An antibody Fv against a bacterial DUF6883 domain-containing protein

The target was a bacterial DUF6883 domain-containing protein, or possibly one domain of it: MRIRPDATISRDKLVKYLLVSRPWDDKSVFLSRAGYTLANPDDLEHAIRELAASVGASEDARNEYGVFWRVEGELVGPLARLAVELIWMRRQINERFPFVALKPRRVPKKPAKPGDSHVA

The starting Fv (heavy chain H:, light chain L:, each numbered sequentially) was: VH: QVQLVQSGAEVKKPGASVKVSCKASGYTFTEYFAVWVRQAPGQGLEWMGDLNPYDGLTFYSENFKGRVTMTRDTSTSTVYMELSSLRSEDTAVYYCARLGNDLDWGLHWGQGTLVTVSS VL: DIQMTQSPSSLSASVGDRVTITCQASQDIDDDLSWYQQKPGKAPKLLIYYADFLEDGVPSRFSGSGSGQDYTLTISSLQPEDFATYYCLQLASLPETFGQGTKLEIK

Structure prediction before any mutation:
């Protein structure tokens, strides 16, 4: 399943969640490596939309308000590419796909061996 | 349980400043934005600004920019709002609130602090 | 700035009635809307966030719906303790903005 190209992202999610310092799971340091800061939130929004449009989503979880979908891939930023997971929610009440979260994704540097479970 | 306890009511003269405190408990203080909202008598709610307690980042309403300063003390889990150059139209109840994160994107409010500005 | 227009400004209803309050945003706010109940002399209380998520401890007679620019708070069977002013808040974009409020009174 693909996230719709017209899926929307709250601006406050960008400037008060993704691009701000936090005591844990601080995404702003990670995102700054690709050139995303509070100075260019539109660039991040565009990159998230492009990634979500370019790869298929897989079901992540469900609750009484909808179904969570995961998109895995790379954000293409001004300075670098970042491996990420994007979490979207298909809303039961209106069938929209609001953006929920971004998580860094570790990409293995070498091919995995049989029995090697180091994947993050 | 989220709990925000604000300082007591204040009476000020025009031209003075007021500093309202808001002590947080029941959650990790630095993990969530603090929000300040005011309500003039008989009126609706007016956003004043936000503060990230982790690093002190602020977003101020243009209506109050230049007169409002928001700070915090992480050692006491307390946020502060200071409003300067007070006018009679600044008479209001001032609320602090905690903004949730991720899916919990809503406000949990303190009890409010009445500030009266009169000659 | 995103402007939030609530309707109606005031409403009289009887215990047991179904009550509907609406908020219209001046642009798409992507479900990033919350509803608050405020009783006289008290702080606002969160009822609904993300358009339809019910806050823990809020009675199930409260529900939220809507999308895009148009959102609705519904009380399915009005109780005496539901007299209050109700506010919506958009958290999609700075500056965050409230609706002007809807005062709910008993007939």
């Amino acid at each position: 399943m693909r996230i719709r190209p017209d899926a929307t992202i709250s601006r406050d999610k960008l400037v008060k969640y993704l691009l701000v310092s936090r005591p844990w799971d601080d995404k702003s340091v990670f995102l700054s490596r690709a050139g995303y800061t509070l100075a260019n939130p539109d660039d991040l929004e565009h990159a998230i939309r492009e990634l979500a449009a370019s790869v298929g989503a897989s079901e992540d979880a469900r609750n009484e308000y909808g179904v969570f979908w995961r998109v895995e891939g790379e954000l293409v930023g001004p300075l670098a590419r970042l491996a990420v997971e994007l979490i979207w929610m298909r809303r039961q009440i209106n069938e929209r796909f609001p953006f929920v979260a971004l998580k860094p994704r570790r990409v293995p540097k070498k091919p995995a061996k049989p029995g090697d479970s180091h994947v993050a | 349980q989220v709990q925000l306890v604000q300082s007591g009511a204040e009476v000020k003269k025009p031209g003075a400043s007021v500093k309202v405190s808001c002590k947080a408990s029941g959650y990790t203080f630095t993990e969530y934005f603090a929000v300040w909202v005011r309500q003039a008598p008989g009126q609706g709610l007016e956003w004043m600004g936000d503060l990230n307690p982790y690093d002190g980042l602020t977003f101020y309403s243009e209506n109050f920019k230049g007169r409002v300063t928001m700070t915090r003390d992480t050692s006491t889990s307390t946020v502060y709002m200071e409003l300067s150059s007070l006018r009679s139209e600044d008479t209001a109840v001032y609320y602090c609130a905690r903004l949730g994160n991720d899916l919990d994107w809503g406000l949990h409010w303190g009890q409010g602090t009445l500030v009266t500005v009169s000659s | 700035d995103i402007q939030m227009t609530q309707s109606p400004s005031s409403l009289s209803a009887s215990v047991g009635d179904r009550v509907t309050i609406t908020c219209q945003a001046s642009q798409d706010i992507d479900d990033d809307l919350s509803w608050y109940q405020q009783k006289p002399g008290k702080a606002p209380k969160l009822l609904i966030y993300y358009a339809d998520f019910l806050e823990d401890g809020v009675p199930s007679r409260f529900s939220g719906s809507g999308s895009g620019q148009d959102y609705t708070l519904t009380i399915s069977s009005l109780q005496p303790e539901d007299f209050a002013t109700y506010y919506c808040l958009q958290l999609a974009s700075l500056p965050e903005t409230f609706g002007q409020g809807t005062k709910l009174e008993i007939k």

All structures and binding outcomes described here were computational predictions, and none was measured.

In the first round, H:Asn52→Glu/L:Asp28→Gln was predicted to strongly disfavor binding relative to the starting design. H:Asn52 had hydrogen-bonded to the backbone of target Ser21, and L:Asp28 had formed a salt bridge with target Arg96. The variant could not be placed reliably on the target. Either edit could have been responsible, and both were discarded.

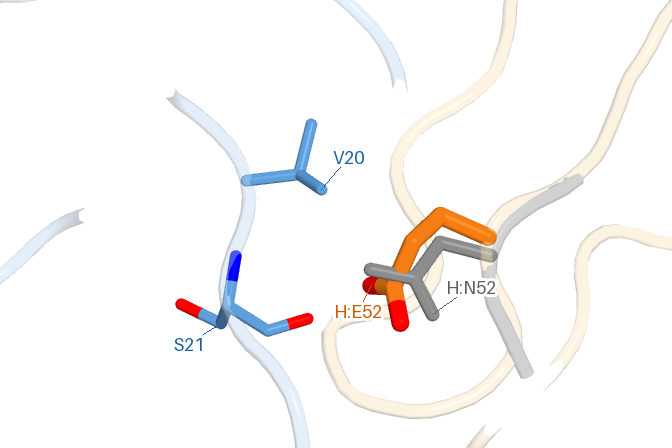
H:Asn52→Glu beside target Val20 and Ser21, with the old side chain gray, the new one orange and target residues blue. Here and below, any dashes link polar atoms that lie close in one sampled model; the description keeps to bonds found in a majority of the models.

With H:Phe33→Glu/L:Asp52→Trp, computed binding came out far weaker than for the starting design. H:Phe33 had rested against target Lys16 and Val20, while L:Asp52 had touched target Tyr65 and Ile93 and paired with Arg91. The edits removed an aromatic surface and a complementary charge at once. No dependable pose emerged, and their effects could not be separated.

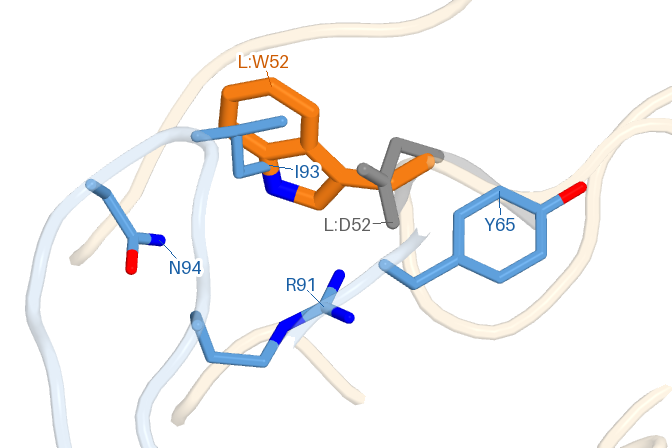
L:Asp52→Trp beside target Tyr65, Arg91, Ile93 and Asn94.

When L:Glu96→Asn was modeled, the complex was greatly destabilized. The glutamate, in the third light-chain loop, had bridged to target Lys16 while lying near the like charge of Asp12. The variant's position was uncertain, but the result suggested that the salt bridge was worth more than any relief from repulsion.

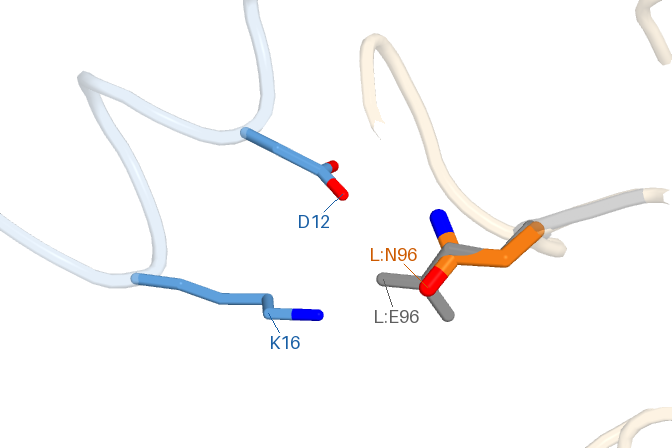
L:Glu96→Asn with target Asp12 and Lys16.

Next came H:Asp102→Gly: predicted binding held about steady. This residue in the third heavy-chain loop bonded to target Lys13 through its backbone, which glycine also did, and H:Trp105 gained contact with target Lys16. The acidic side chain appeared dispensable, but the starting design remained the best design so far.

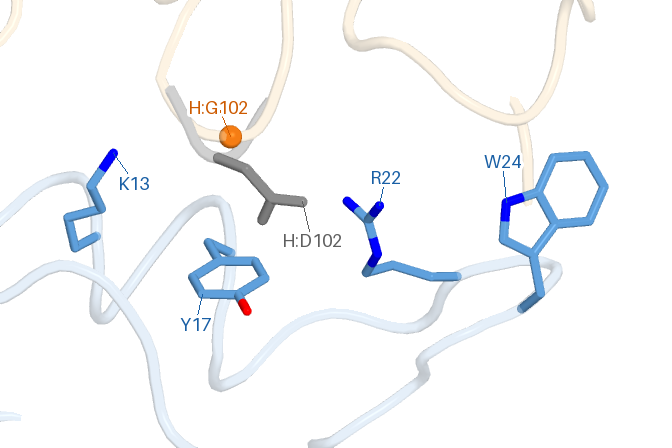
H:Asp102→Gly with target Lys13, Tyr17, Arg22 and Trp24.

Applied to that design, L:Ala92→Gly/L:Ser93→Ile heavily disfavored predicted binding. The backbone of L:Ala92 had hydrogen-bonded to target Ser10 and the main chain of Arg11 and Asp12, whereas L:Ser93 had only grazed the latter two. Flexible glycine or branched isoleucine may have disturbed this loop, although without a trustworthy pose the cause stayed open.

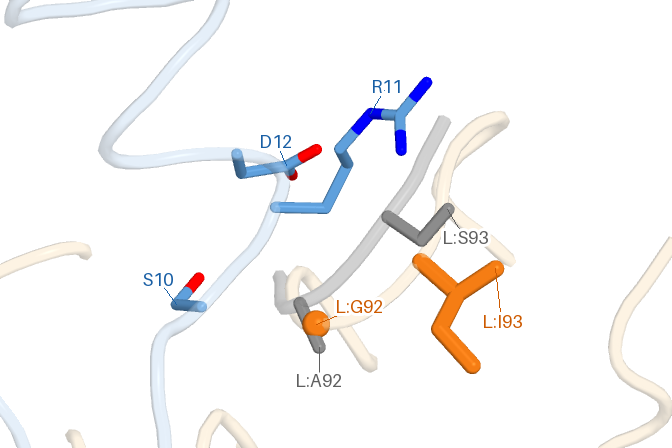
L:Ala92→Gly/L:Ser93→Ile along target Ser10, Arg11 and Asp12.

With L:Asp30→Gly/L:Phe53→Tyr, predicted binding came out far stronger than for the starting design. L:Phe53 had lain against target Tyr65, Met89 and Arg91. Tyrosine, the same ring with a hydroxyl added, kept the Tyr65 contact and formed a hydrogen bond to target Asn63. L:Asp30 had bonded to target Thr8, touched Pro98 and paired with Arg96, while glycine merely brushed Thr8 and Pro98. The new hydrogen bond plausibly helped, and glycine may have relaxed its loop, but neither edit was tested alone. Both were carried forward.

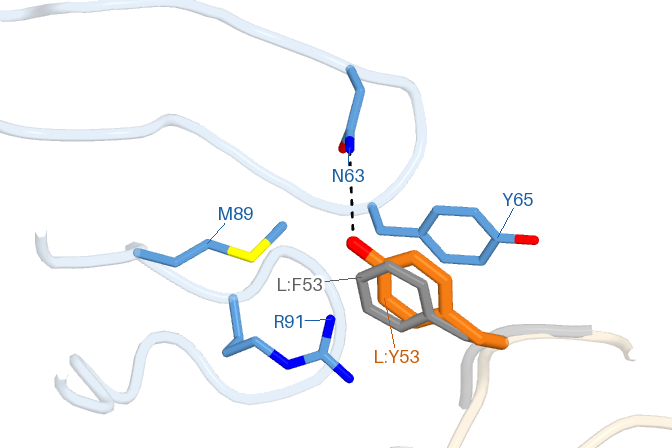
L:Phe53→Tyr among target Asn63, Tyr65, Met89 and Arg91.

When H:Phe33→Leu/L:Asp28→Arg was modeled on this new design, the complex was severely destabilized, with no well-defined pose. Leucine replaced the ring that had covered target Lys16 and Val20, and arginine put a positive charge where an acid had paired with target Arg96. Poorer packing, repulsion or both could have accounted for the loss.

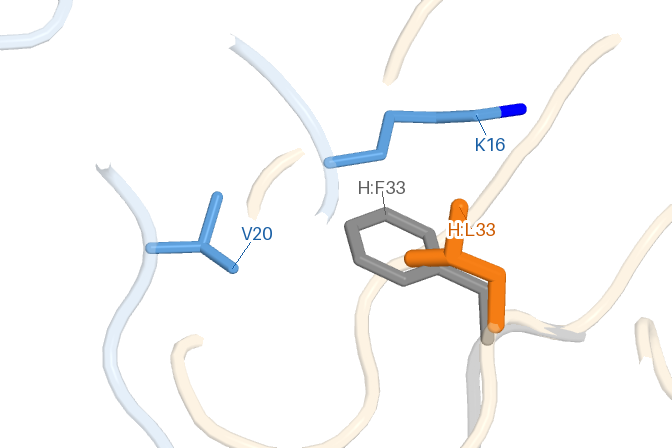
H:Phe33→Leu near target Lys16 and Val20.

The following round tested H:Phe59→Leu: computed binding deteriorated versus the best design so far. The ring, in the second heavy-chain loop, had spanned target Val15 and Lys16, but leucine reached only Lys16. Hydrophobic character alone seemed insufficient here, and phenylalanine stayed.

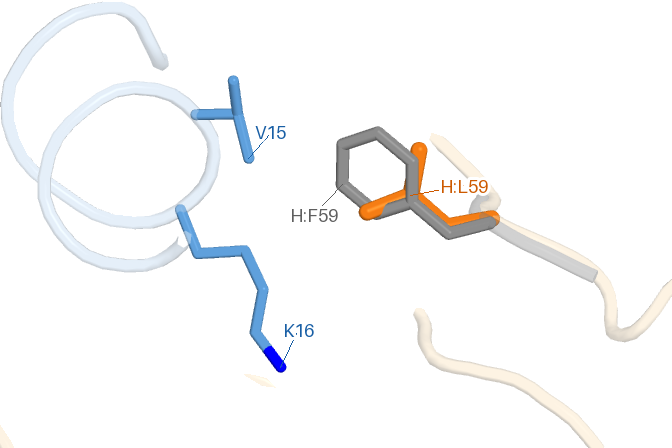
H:Phe59→Leu near target Val15 and Lys16.

Applied to the best design so far, H:Glu31→Met was predicted to favor binding. The glutamate had hydrogen-bonded to target Trp24 in the starting model, but by this stage it only skimmed Arg22, Pro23 and Trp24. Methionine settled against all three. Its flexible, nonpolar side chain probably suited the proline and indole rings better than a carboxylate did, and the edit was kept.

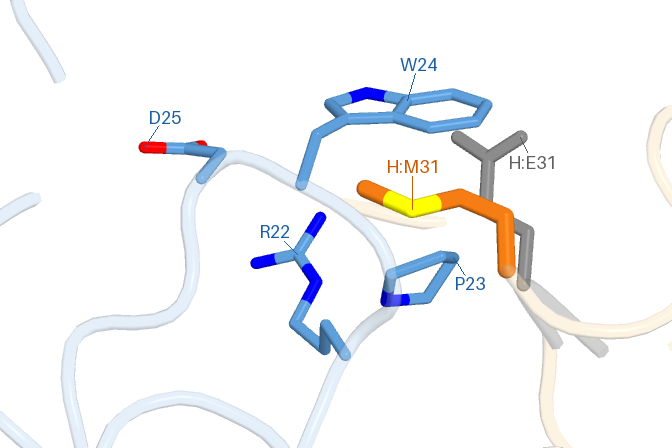
H:Glu31→Met with target Arg22, Pro23, Trp24 and Asp25.

With L:Tyr53→Gln, modeled binding came out weaker than for the best design so far. Glutamine still touched target Tyr65 but lost the Asn63 hydrogen bond and the Met89 contact. New contacts from H:Thr30 to target Pro23 and H:Trp105 to target Lys16 did not compensate. The site apparently preferred a polar group held on a rigid ring.

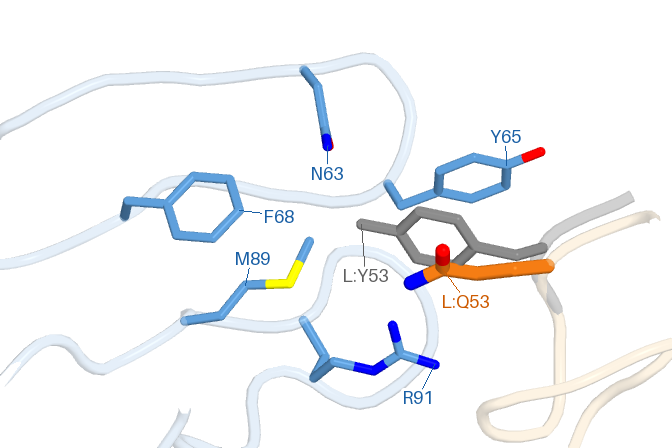
L:Tyr53→Gln among target Asn63, Tyr65, Phe68, Met89 and Arg91.

When L:Asp28→Glu was modeled, the complex was destabilized. Both acids formed the salt bridge with target Arg96, and H:Phe59 even gained contact with target Val15, so the contacts did not explain the decline. The shorter aspartate was retained.

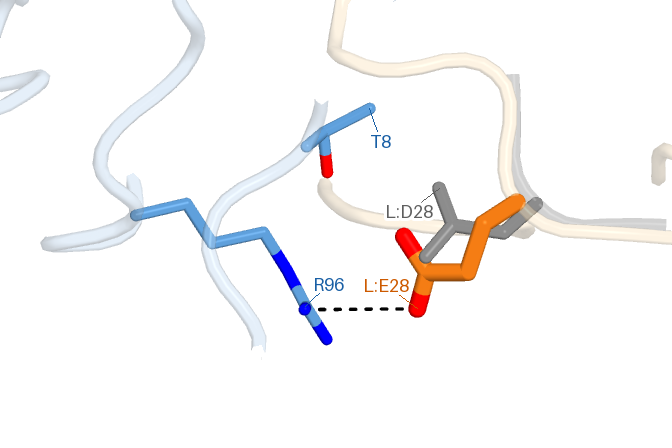
L:Asp28→Glu beside target Thr8 and Arg96.

Then came H:Tyr54→Asp: predicted binding deteriorated sharply versus the best design so far. Tyrosine had lain along target Ser21, Arg22 and Pro23. In the variant the antibody shifted, the aspartate met target Lys103 instead, and H:Trp105 lost contact with target Asp12. The ring had probably helped to fix the antibody's orientation.

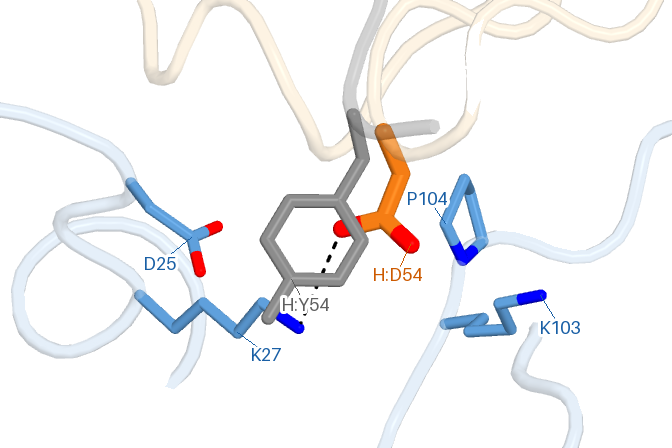
H:Tyr54→Asp in superimposed designs, with target Asp25, Lys27, Lys103 and Pro104.

Applied to the best design so far, H:Phe59→Asn disfavored computed binding. Phenylalanine had leaned on target Lys16, whereas asparagine found no lasting partner, and nearby H:Leu57 lost contact with target Leu38. Together with the leucine result, this pointed to a need for a broad aromatic surface.

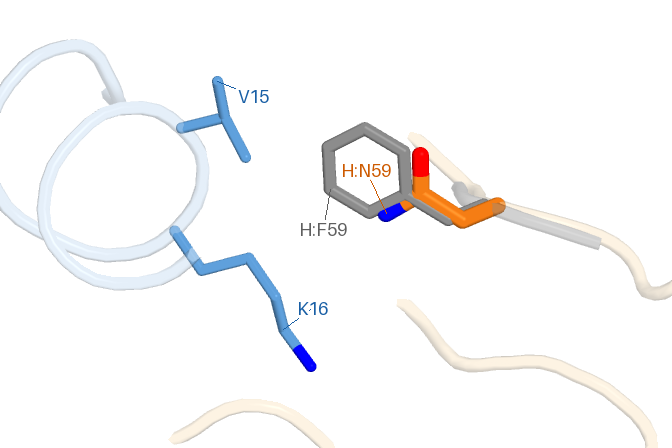
H:Phe59→Asn near target Val15 and Lys16.

With L:Ala92→Phe, predicted binding came out stronger than for the best design so far. The backbone hydrogen bonds to target Ser10, Arg11 and Asp12 survived, and the new ring rested on Ile9 and Ser10. Elsewhere, H:Leu57 gained contact with target Val20 and H:Phe59 with target Val15. The benefit likely came from burying more surface while leaving the backbone pairing intact. The edit was carried forward.

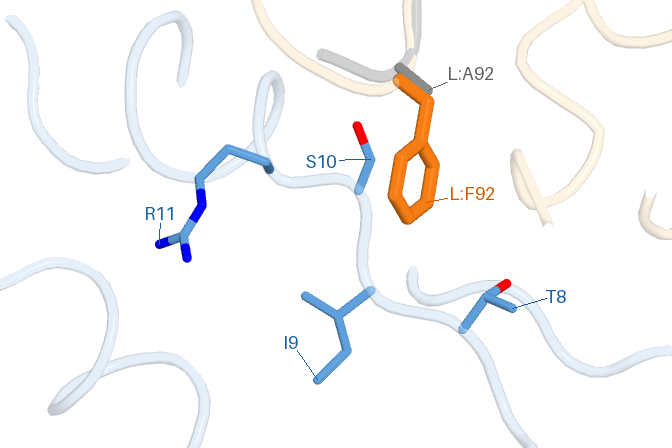
L:Ala92→Phe along target Thr8, Ile9, Ser10 and Arg11.

When L:Asp31→Ile was modeled on that design, the complex was greatly destabilized. Aspartate had formed a salt bridge with target Arg91 and a hydrogen bond to Asn94, while isoleucine offered only packing against Arg91 and Pro98. Neighboring contacts rearranged too: among other changes, L:Tyr50 traded its packing on target Arg91 and Pro98 for a hydrogen bond to Lys13, and L:Asp52 lost contact with target Tyr65. Nonpolar bulk seemed a poor substitute for the two polar interactions, and the edit was dropped.

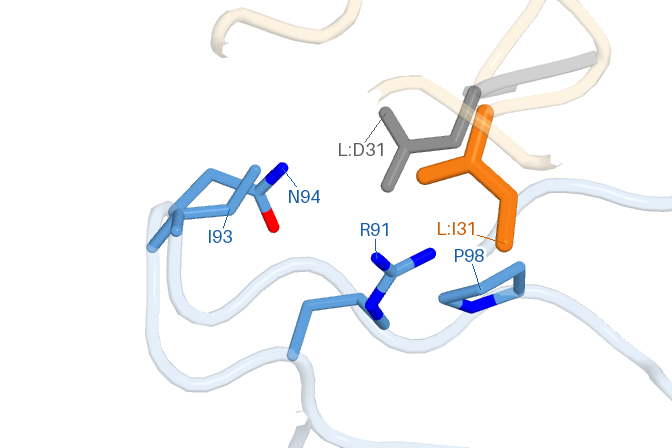
L:Asp31→Ile among target Arg91, Ile93, Asn94 and Pro98.

The best design overall carried H:Glu31→Met/L:Asp30→Gly/L:Phe53→Tyr/L:Ala92→Phe. It had a confidently modeled interface and was predicted to bind far better than the starting Fv.

Its sequence was: VH: QVQLVQSGAEVKKPGASVKVSCKASGYTFTMYFAVWVRQAPGQGLEWMGDLNPYDGLTFYSENFKGRVTMTRDTSTSTVYMELSSLRSEDTAVYYCARLGNDLDWGLHWGQGTLVTVSS VL: DIQMTQSPSSLSASVGDRVTITCQASQDIGDDLSWYQQKPGKAPKLLIYYADYLEDGVPSRFSGSGSGQDYTLTISSLQPEDFATYYCLQLFSLPETFGQGTKLEIK

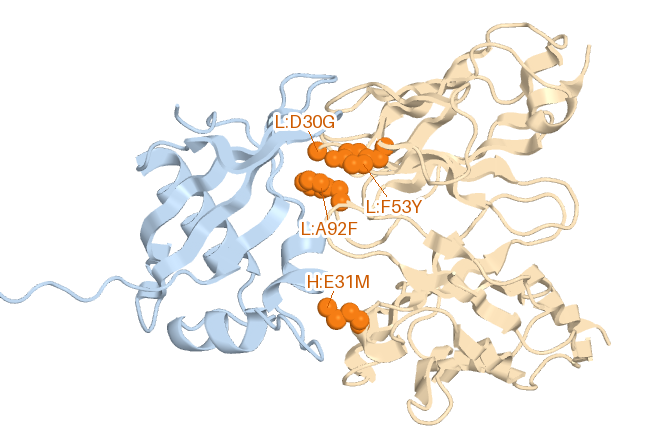
The whole final complex, with the target pale blue, the binder pale orange and side chains that differ from the start as orange spheres.

Taken together, the predictions favored acids facing the target's basic residues: L:Glu96 at Lys16, L:Asp31 at Arg91 and L:Asp28 at Arg96, where even glutamate did worse. They favored aromatic rings at H:Tyr54 over target Ser21 to Pro23, at H:Phe59 over target Val15 and Lys16, and at L:Tyr53 beside target Tyr65 and Asn63. H:Phe33 and L:Asp52 also looked worth preserving, although they were changed only in paired edits.

Added nonpolar surface improved predicted binding where it built on a loose contact or left backbone bonds intact, as with H:Met31 and L:Phe92. Not every acid was needed, since H:Asp102 tolerated glycine and L:Asp30 was replaced within a favorable pair. The changes to avoid, by these predictions, were neutralizing L:Asp31 or L:Glu96, replacing the interface rings with smaller side chains, and probably disturbing the light-chain backbone that ran along target Ser10 to Asp12.